Side-chain swaps in a nanobody against an HMA domain-containing protein

Target, an HMA domain-containing protein (possibly just one domain of it): MKKKKIYKIKGMDCSACASLIELELEDLGVVSKCDFAKETLEINKNEKANENKIRSLIEKLGYIIV

Starting nanobody: QVKLEESGGGLVQAGGSLRLSCAASGRVSSIHATGWFRQTPGKERELVAAIRLETGSTHYADSVKGRFTISRDNAKSTVYLQMNSLKPEDTAVYYCAALVLGEGKPYWGPGTQVTVSS

In silico complex, binder last:
């Protein structure tokens, strides 16, 4: 079974924001699913070593992880 | 601030080609990634292609893979979308979007109409 980590993201104002977040994480080698309507970012839990990098990127882009 | 302006749209017959340009001005050194989105009436904008400006890494929607190519000219602060083998289904308003670090949401251009006739 794949393990998932779900983050709550504030600051997205359209579905295009979600697409761009997914693209930015892809450049870090992180496969993700960002959902604008649910305000969530879902990643595989086996990306644990990248958690600080993921949080830093999201905050650097100007979003808030709750 | 960053300002984006699209050009290159127009009317083309199916099977034809167009090249869209997205020229950025203002604080262009802050742009981290640029993408092309398209929108038909009654639908949300969908991602077509994107490029990271530092690395040149590209991404394409499945519906355009093999037909569209995104590229950049950093010296001109311009990103291009080469659209080949156009289909009527590609008809939409095409928007350029730039993701700027720290600002939380992309800058958008005003859009350029692409119409593909059968």
């Amino acid at each position: 079974m794949k393990k998932k980590k779900i983050y709550k993201i504030k600051g997205m104002d359209c579905s295009a924001c979600a697409s761009l977040i997914e693209l930015e994480l892809e450049d870090l080698g992180v496969v993700s699913k960002c959902d604008f309507a649910k305000e969530t970012l879902e990643i595989n839990k086996n990306e644990k070593a990248n958690e600080n990098k993921i949080r830093s990127l999201i905050e650097k882009l100007g979003y808030i992880i709750v | 601030q960053v300002k984006l302006e699209e050009s290159g749209g127009g009317l083309v017959q199916a099977g034809g080609s167009l090249r869209l340009s997205c020229a950025a001005s203002g604080r262009v050194s802050s742009i981290h990634a640029t993408g092309w989105f398209r929108q038909t009436p009654g639908k949300e904008r969908e991602l077509v292609a994107a490029i990271r400006l530092e690395t040149g890494s590209t991404h394409y929607a499945d519906s355009v893979k093999g037909r569209f190519t995104i590229s950049r000219d950093n010296a001109k602060s311009t990103v291009y979308l080469q659209m080949n083998s156009l289909k009527p289904e590609d008809t939409a308003v095409y928007y350029c979007a730039a993701l700027v670090l720290g600002e939380g949401k992309p800058y958008w251009g005003p859009g350029t109409q692409v119409t593909v006739s059968s």

The site centered on a target helix bearing hydrophobic Ala16, Leu20 and Leu23 and acidic Glu24 and Asp27. Nearby lay the target's helical Lys60 and Leu61 and its loop residues Asp13 and Tyr63. The nanobody covered this surface with all three CDRs and part of its framework. Numbering is sequential along each chain, not by an antibody scheme. All structures and binding changes here were computed, not measured.

The first variant carried p.Ser57Arg in CDR2, where serine hydrogen-bonded to target Asp27. It behaved in the predictions as a binder equivalent to the starting design. Arginine packed against Asp27 and formed a salt bridge, perhaps adding little because the binder's Arg52 already paired with that carboxylate.

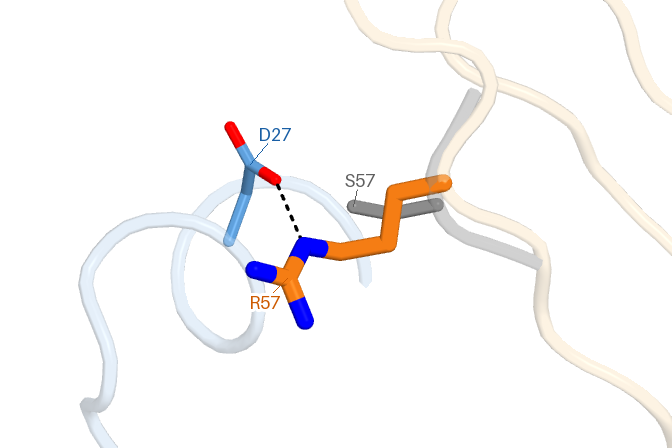
The p.Ser57Arg swap beside target Asp27, with the old side chain gray, the new one orange and target residues blue. Here and below, any dashes link polar atoms that lie close in one sampled model; a bond that most other predictions lack is treated as absent in the text.

Also in CDR2, p.Thr55Ala replaced a threonine that only grazed target Asp27. The modelled complex seemed just as tightly bound. Alanine made no lasting contact, and binder Leu101 picked up target Leu61. The threonine had apparently contributed little.

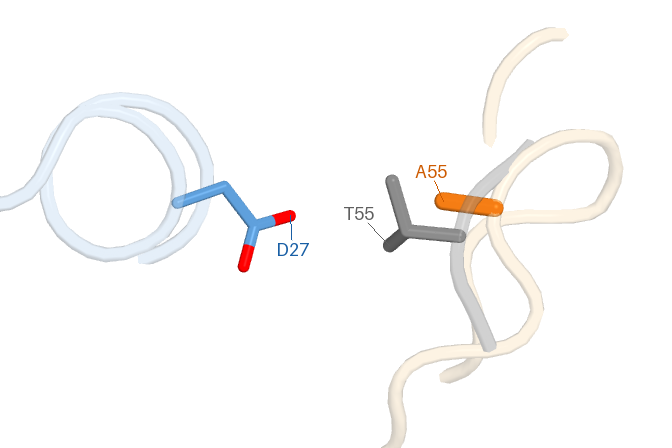
The p.Thr55Ala swap near target Asp27.

Next came p.Ser57Phe with the CDR3 swaps p.Leu101Arg and p.Gly104Gln. Ser57 had bonded to target Asp27, Leu101 had rested on target Lys60, and Gly104's backbone had hydrogen-bonded to target Leu61 and Tyr63. Together the swaps made the binder inferior in predicted binding. No reliable pose emerged, so the cause was unclear, though arginine beside a lysine could be repulsive.

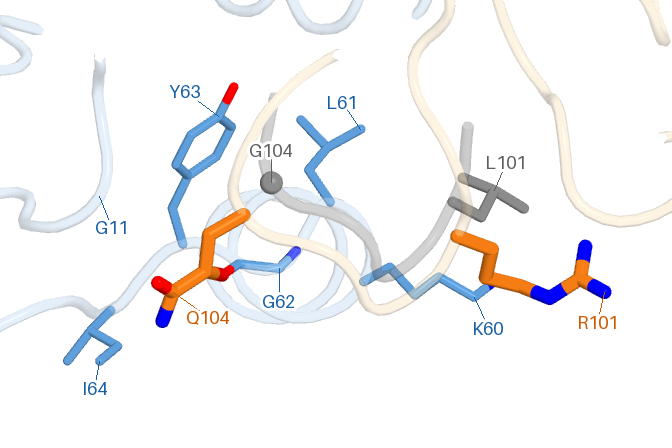
The p.Gly104Gln and p.Leu101Arg swaps with target Gly11 and Lys60 through Ile64.

In CDR3, p.Lys105Arg changed a lysine that packed and formed a salt bridge with target Asp13. The computed grip neither tightened nor loosened. Arginine kept both interactions, suggesting that either positive side chain served.

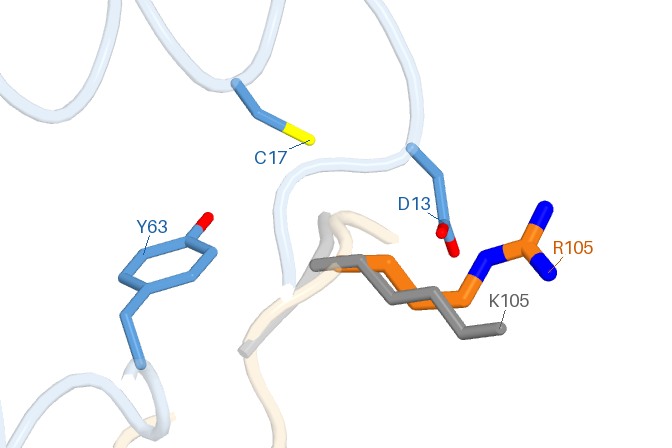
The p.Lys105Arg swap with target Asp13, Cys17 and Tyr63.

Combining p.Thr55Asp and p.Ser57Lys altered both the glancing contact and the hydrogen bond with target Asp27. The predicted effect on binding was neutral. Lys57 formed a salt bridge with Asp27, Asp55 made no stable contact, and packing on target Leu61 passed from binder Leu99 to Leu101. Again an added salt bridge here brought no evident gain, and the starting design remained the best so far.

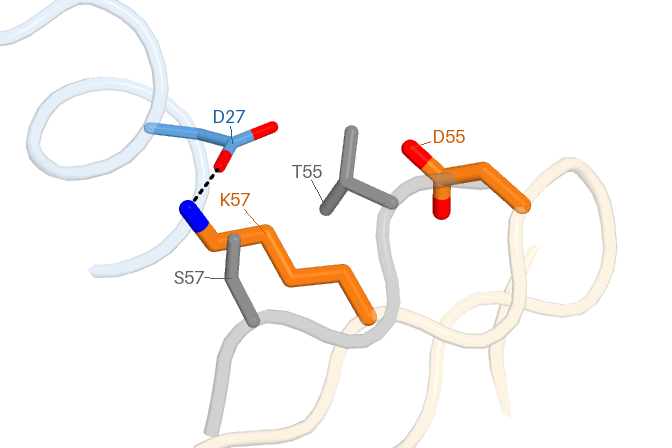
The p.Ser57Lys and p.Thr55Asp swaps beside target Asp27.

Another variant joined p.Ser57Gly, p.Leu99Tyr and p.Gly104Val. Besides the hydrogen-bonding Ser57 and Gly104, this replaced a CDR3 leucine lying on target Leu20 and Leu61. Computation placed it below the best design so far. It had no trustworthy pose, leaving crowding by the two larger CDR3 side chains as only a guess.

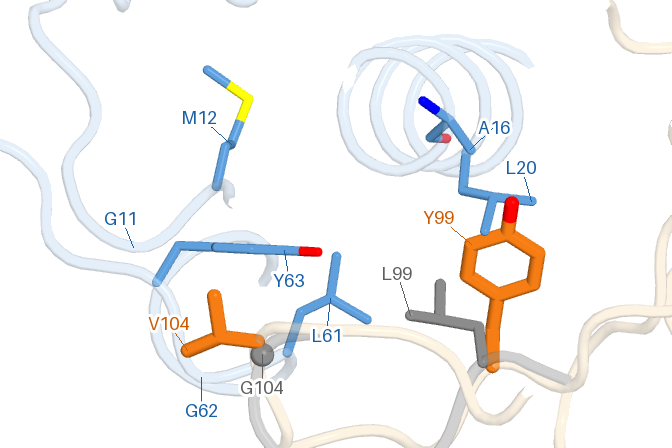
The p.Gly104Val and p.Leu99Tyr swaps, laid onto the earlier design's pose, with target Gly11, Ala16, Leu20, Leu61 and Tyr63.

The pair p.His32Ile and p.Pro106Leu replaced a CDR1 histidine hydrogen-bonded to target Glu24 and a CDR3 proline touching target Leu20. This variant behaved as an improved binder in the model and became the best design so far. Ile32 packed against target Glu24 and Leu61, while Leu106 spread over target Ala16, Cys17 and Leu20. The wider hydrophobic coverage probably outweighed the lost contacts, including those of binder Glu44, Gly104 and Lys105 with target Ser15, Tyr63 and Asp13, respectively. Neither swap was tested alone.

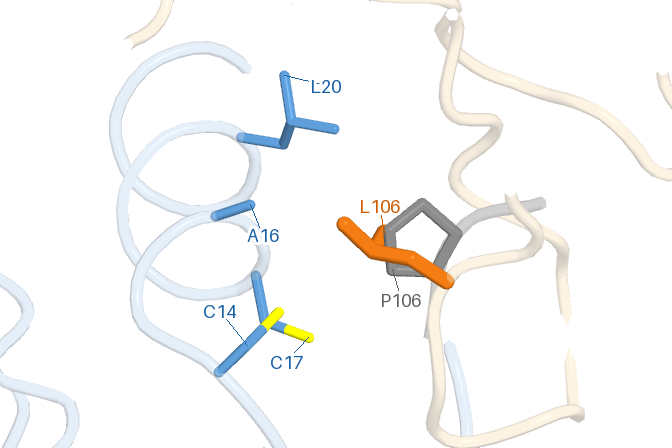
The p.Pro106Leu swap with target Cys14, Ala16, Cys17 and Leu20.

On that background, p.Glu103Gln and p.Gly104Ile changed two CDR3 residues whose backbones hydrogen-bonded to the backbone of target Leu61. The predicted complex seemed far more loosely bound, and no dependable pose was found. Glycine allows backbone angles that branched isoleucine resists, so the loop may have lost its shape, although the glutamine could also have mattered.

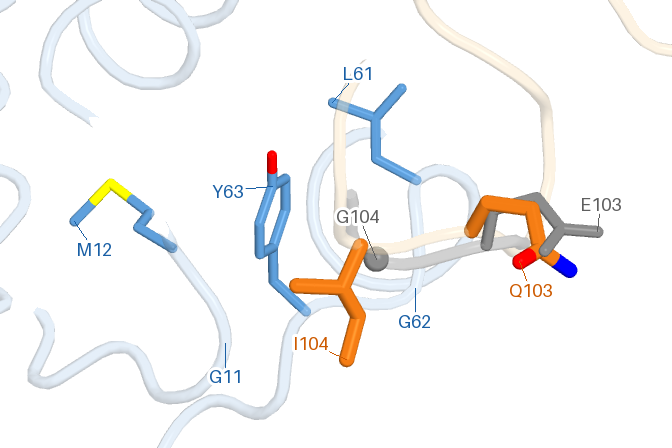
The p.Gly104Ile and p.Glu103Gln swaps with target Gly11, Met12, Leu61, Gly62 and Tyr63.

Then came p.Ile32Thr and p.Leu99Phe. Both old residues packed against target Glu24 and Leu61, and Leu99 also against target Leu20. By prediction, the pair made the binder inferior to the best design so far. Yet Thr32 hydrogen-bonded to Glu24, Phe99 additionally reached target Ile21 and Tyr63, and binder His59 bonded to target Glu26. These contacts did not explain the decline; a rigid ring may touch more while fitting less comfortably.

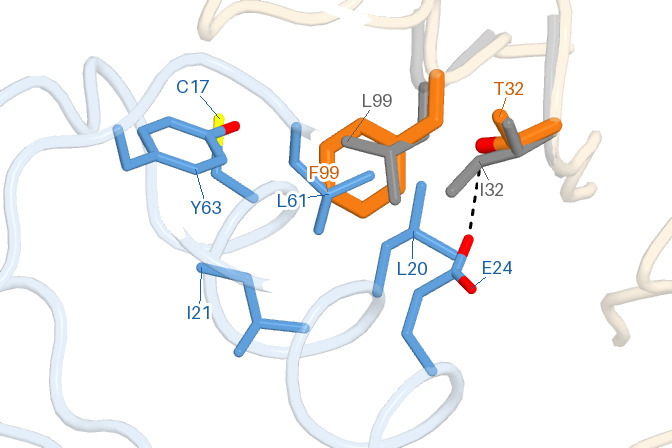
The p.Leu99Phe and p.Ile32Thr swaps with target Leu20, Ile21, Glu24, Leu61 and Tyr63.

In CDR1, p.Ala33Arg replaced an alanine that scarcely reached target Glu24. The modelled grip tightened, and the swap was carried forward. Arginine lay along target Leu23, hydrogen-bonded to its backbone and formed salt bridges with target Glu24 and Asp27. Its length and charge seemingly suited this acidic patch well enough to offset the packing lost by binder Ile32 and Arg52.

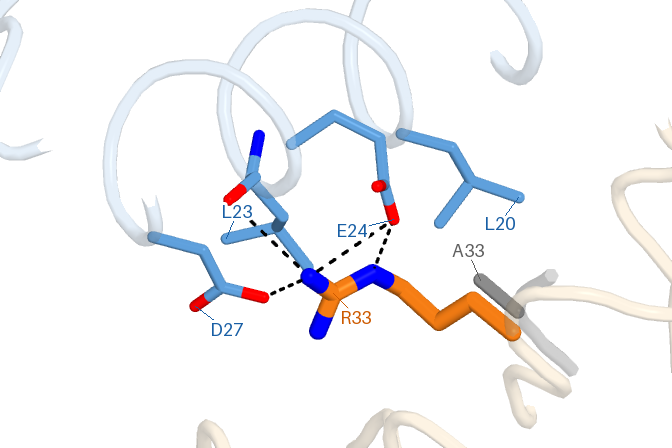
The p.Ala33Arg swap with target Leu20, Leu23, Glu24 and Asp27.

The following variant combined p.Ser57Gly, at a serine now only brushing target Asp27, with p.Gly104Asn, at the glycine bonded to target Leu61's backbone. The computed effect on binding was negative. Gly57 made no lasting contact. Asn104 hydrogen-bonded to target Gly11's backbone and touched target Gly62 and Tyr63, but lost the Leu61 bond, plausibly a poor trade.

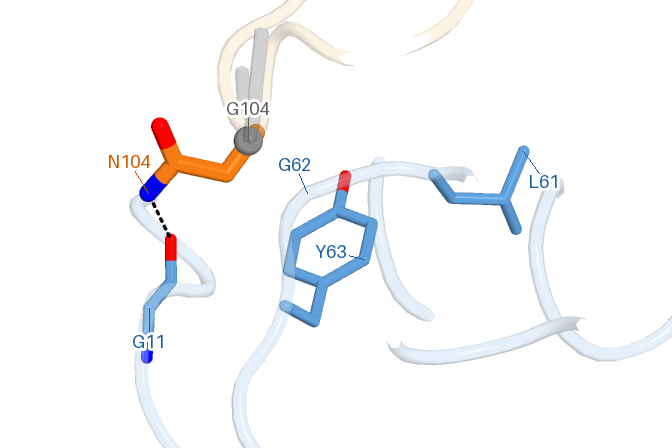
The p.Gly104Asn swap with target Gly11, Leu61, Gly62 and Tyr63.

In CDR3, p.Lys105Tyr and p.Leu106Arg replaced a lysine now skimming target Asp13 and Tyr63 and the leucine covering target Ala16, Cys17 and Leu20. The prediction placed this variant far below the best design so far. Tyr105 reached target Leu20, Glu24 and Tyr63, but Arg106 left the hydrophobic patch and merely grazed Asp13. Binder Arg33 lost its bond to target Leu23, and Leu99 came off Leu20. A charge at 106 likely suited that patch poorly, though the tyrosine may have shared the blame.

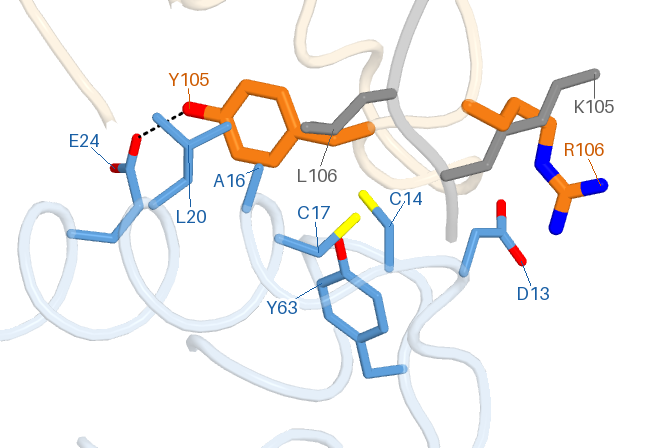
The p.Leu106Arg and p.Lys105Tyr swaps with target Asp13, Ala16, Cys17, Leu20, Glu24 and Tyr63.

Next, p.Leu99Ile and p.Gly102Asp changed the leucine on target Leu20, Glu24 and Leu61 and a CDR3 glycine bonded to the backbones of target Lys60 and Leu61. The variant behaved as a compromised binder in the model. Ile99 no longer reached Glu24, and Asp102 kept only the Lys60 bond. Either earlier branching at 99 or a stiffer backbone at 102 could have been responsible.

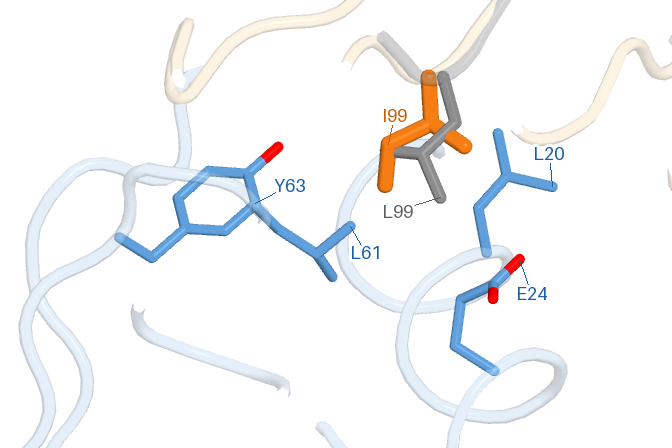
The p.Leu99Ile swap with target Leu20, Glu24, Leu61 and Tyr63.

The trio p.Leu99Phe, p.Leu101Ala and p.Gly104Leu altered that same leucine, the leucine on target Lys60 and the glycine bonded to target Leu61. The computed complex seemed much more loosely bound. Phe99 kept the old partners, but Ala101 lost contact and Leu104 touched only target Gly62. Backbone bonds from binder Gly102 to Lys60, and from binder positions 103 and 104 to Leu61, disappeared, suggesting that the loop had come partly unfastened.

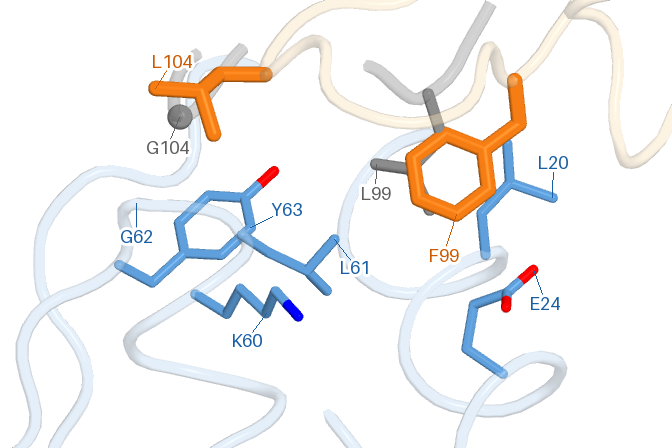
The p.Leu99Phe and p.Gly104Leu swaps with target Leu20, Glu24, Lys60, Leu61, Gly62 and Tyr63.

On its own, p.Arg33Asn replaced the arginine engaging target Leu23, Glu24 and Asp27. In predicted binding, this left the binder inferior to the best design so far. Asparagine managed only a hydrogen bond to Glu24, which binder Leu99 stopped touching, though Arg52 regained its packing on Asp27. A short, neutral side chain apparently could not stand in for a long, charged one.

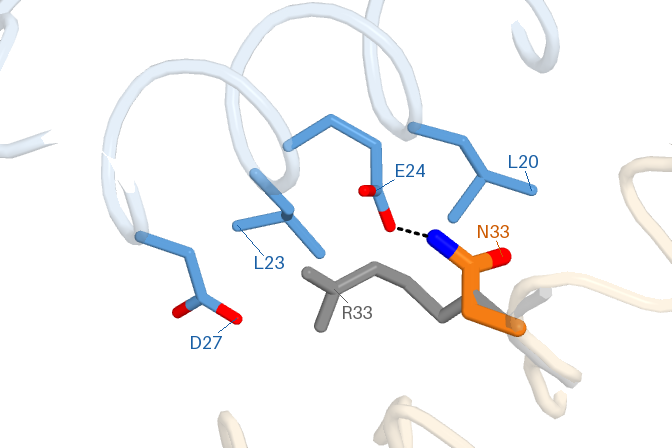
The p.Arg33Asn swap with target Leu20, Leu23, Glu24 and Asp27.

Another single swap, p.Leu106Met, changed the leucine over target Ala16, Cys17 and Leu20. The predicted grip loosened. Methionine touched the same residues, and binder Ile32 even regained target Glu24 and Leu61, so the contacts offered no explanation. Leucine's compact, branched shape may simply have fitted better.

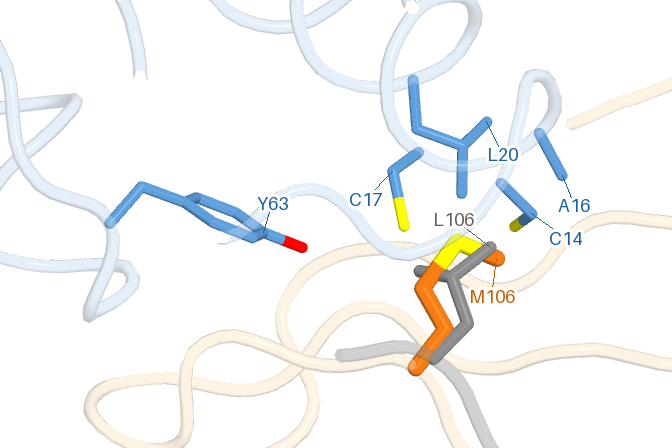
The p.Leu106Met swap with target Cys14, Ala16, Cys17, Leu20 and Tyr63.

A further variant combined p.Ser30Gly, p.Arg52Lys and p.Leu99Met. Ser30 in CDR1 had no stable target contact, Arg52 in CDR2 formed salt bridges with target Glu24 and Asp27, and Leu99 lay on target Leu20, Glu24 and Leu61. The modelled effect on binding was positive, and all three swaps were kept. Each new residue matched its predecessor's contacts, leaving the gain unexplained. Flexible methionine may have settled more easily, but no swap could be credited alone.

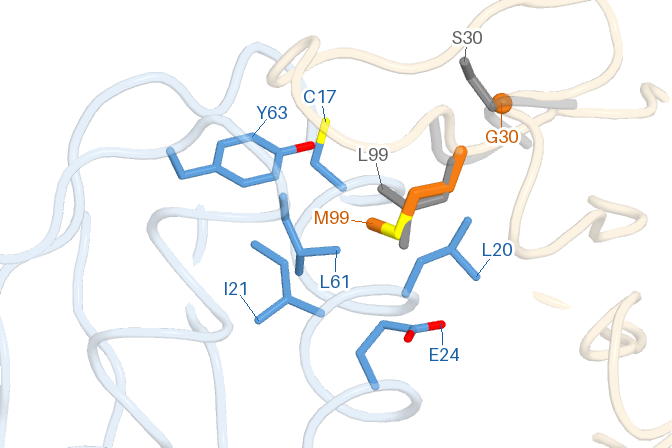
The p.Leu99Met and p.Ser30Gly swaps with target Cys17, Leu20, Ile21, Glu24, Leu61 and Tyr63.

That variant was the best overall, with a confidently modelled interface and far better predicted binding than the start. It carried p.Ser30Gly, p.His32Ile, p.Ala33Arg, p.Arg52Lys, p.Leu99Met and p.Pro106Leu.

Final nanobody: QVKLEESGGGLVQAGGSLRLSCAASGRVSGIIRTGWFRQTPGKERELVAAIKLETGSTHYADSVKGRFTISRDNAKSTVYLQMNSLKPEDTAVYYCAAMVLGEGKLYWGPGTQVTVSS

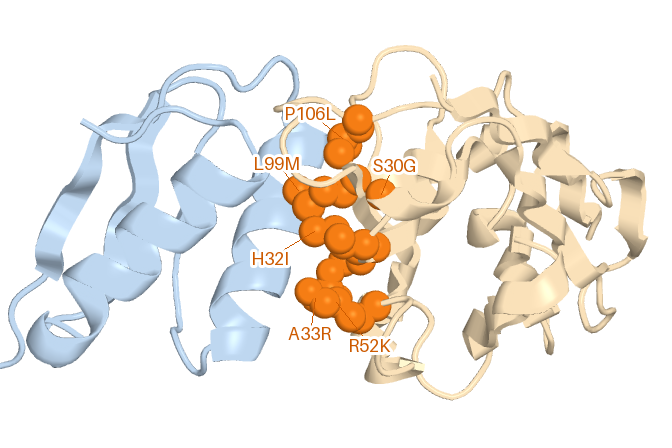
The whole final complex, with the target pale blue, the binder pale orange and side chains that differ from the start as orange spheres.

For this target, the predictions favored positive charge facing its Glu24 and Asp27: arginine at binder position 33, the best-isolated gain, supported by lysine or arginine at 52. Extra positive charge at 57 added nothing evident.

They also favored nonaromatic hydrophobic side chains around target Leu20, with leucine at binder position 106 and methionine or leucine at 99. Binder Phe37 and Trp108 on target Ala16, Leu47 on target Ser19, His59 on target Leu23 and Leu101 on target Lys60 completed the packing.

Finally, they favored keeping binder Gly102 and Gly104, in the stretch whose backbone bonded to target Lys60 and Leu61. Every variant replacing either glycine fared worse, as did those with an aromatic residue or isoleucine at binder position 99 or arginine at 106, although all of these carried other swaps too. The most direct evidence on what to avoid was against asparagine at 33 and methionine at 106, each of which weakened predicted binding on its own.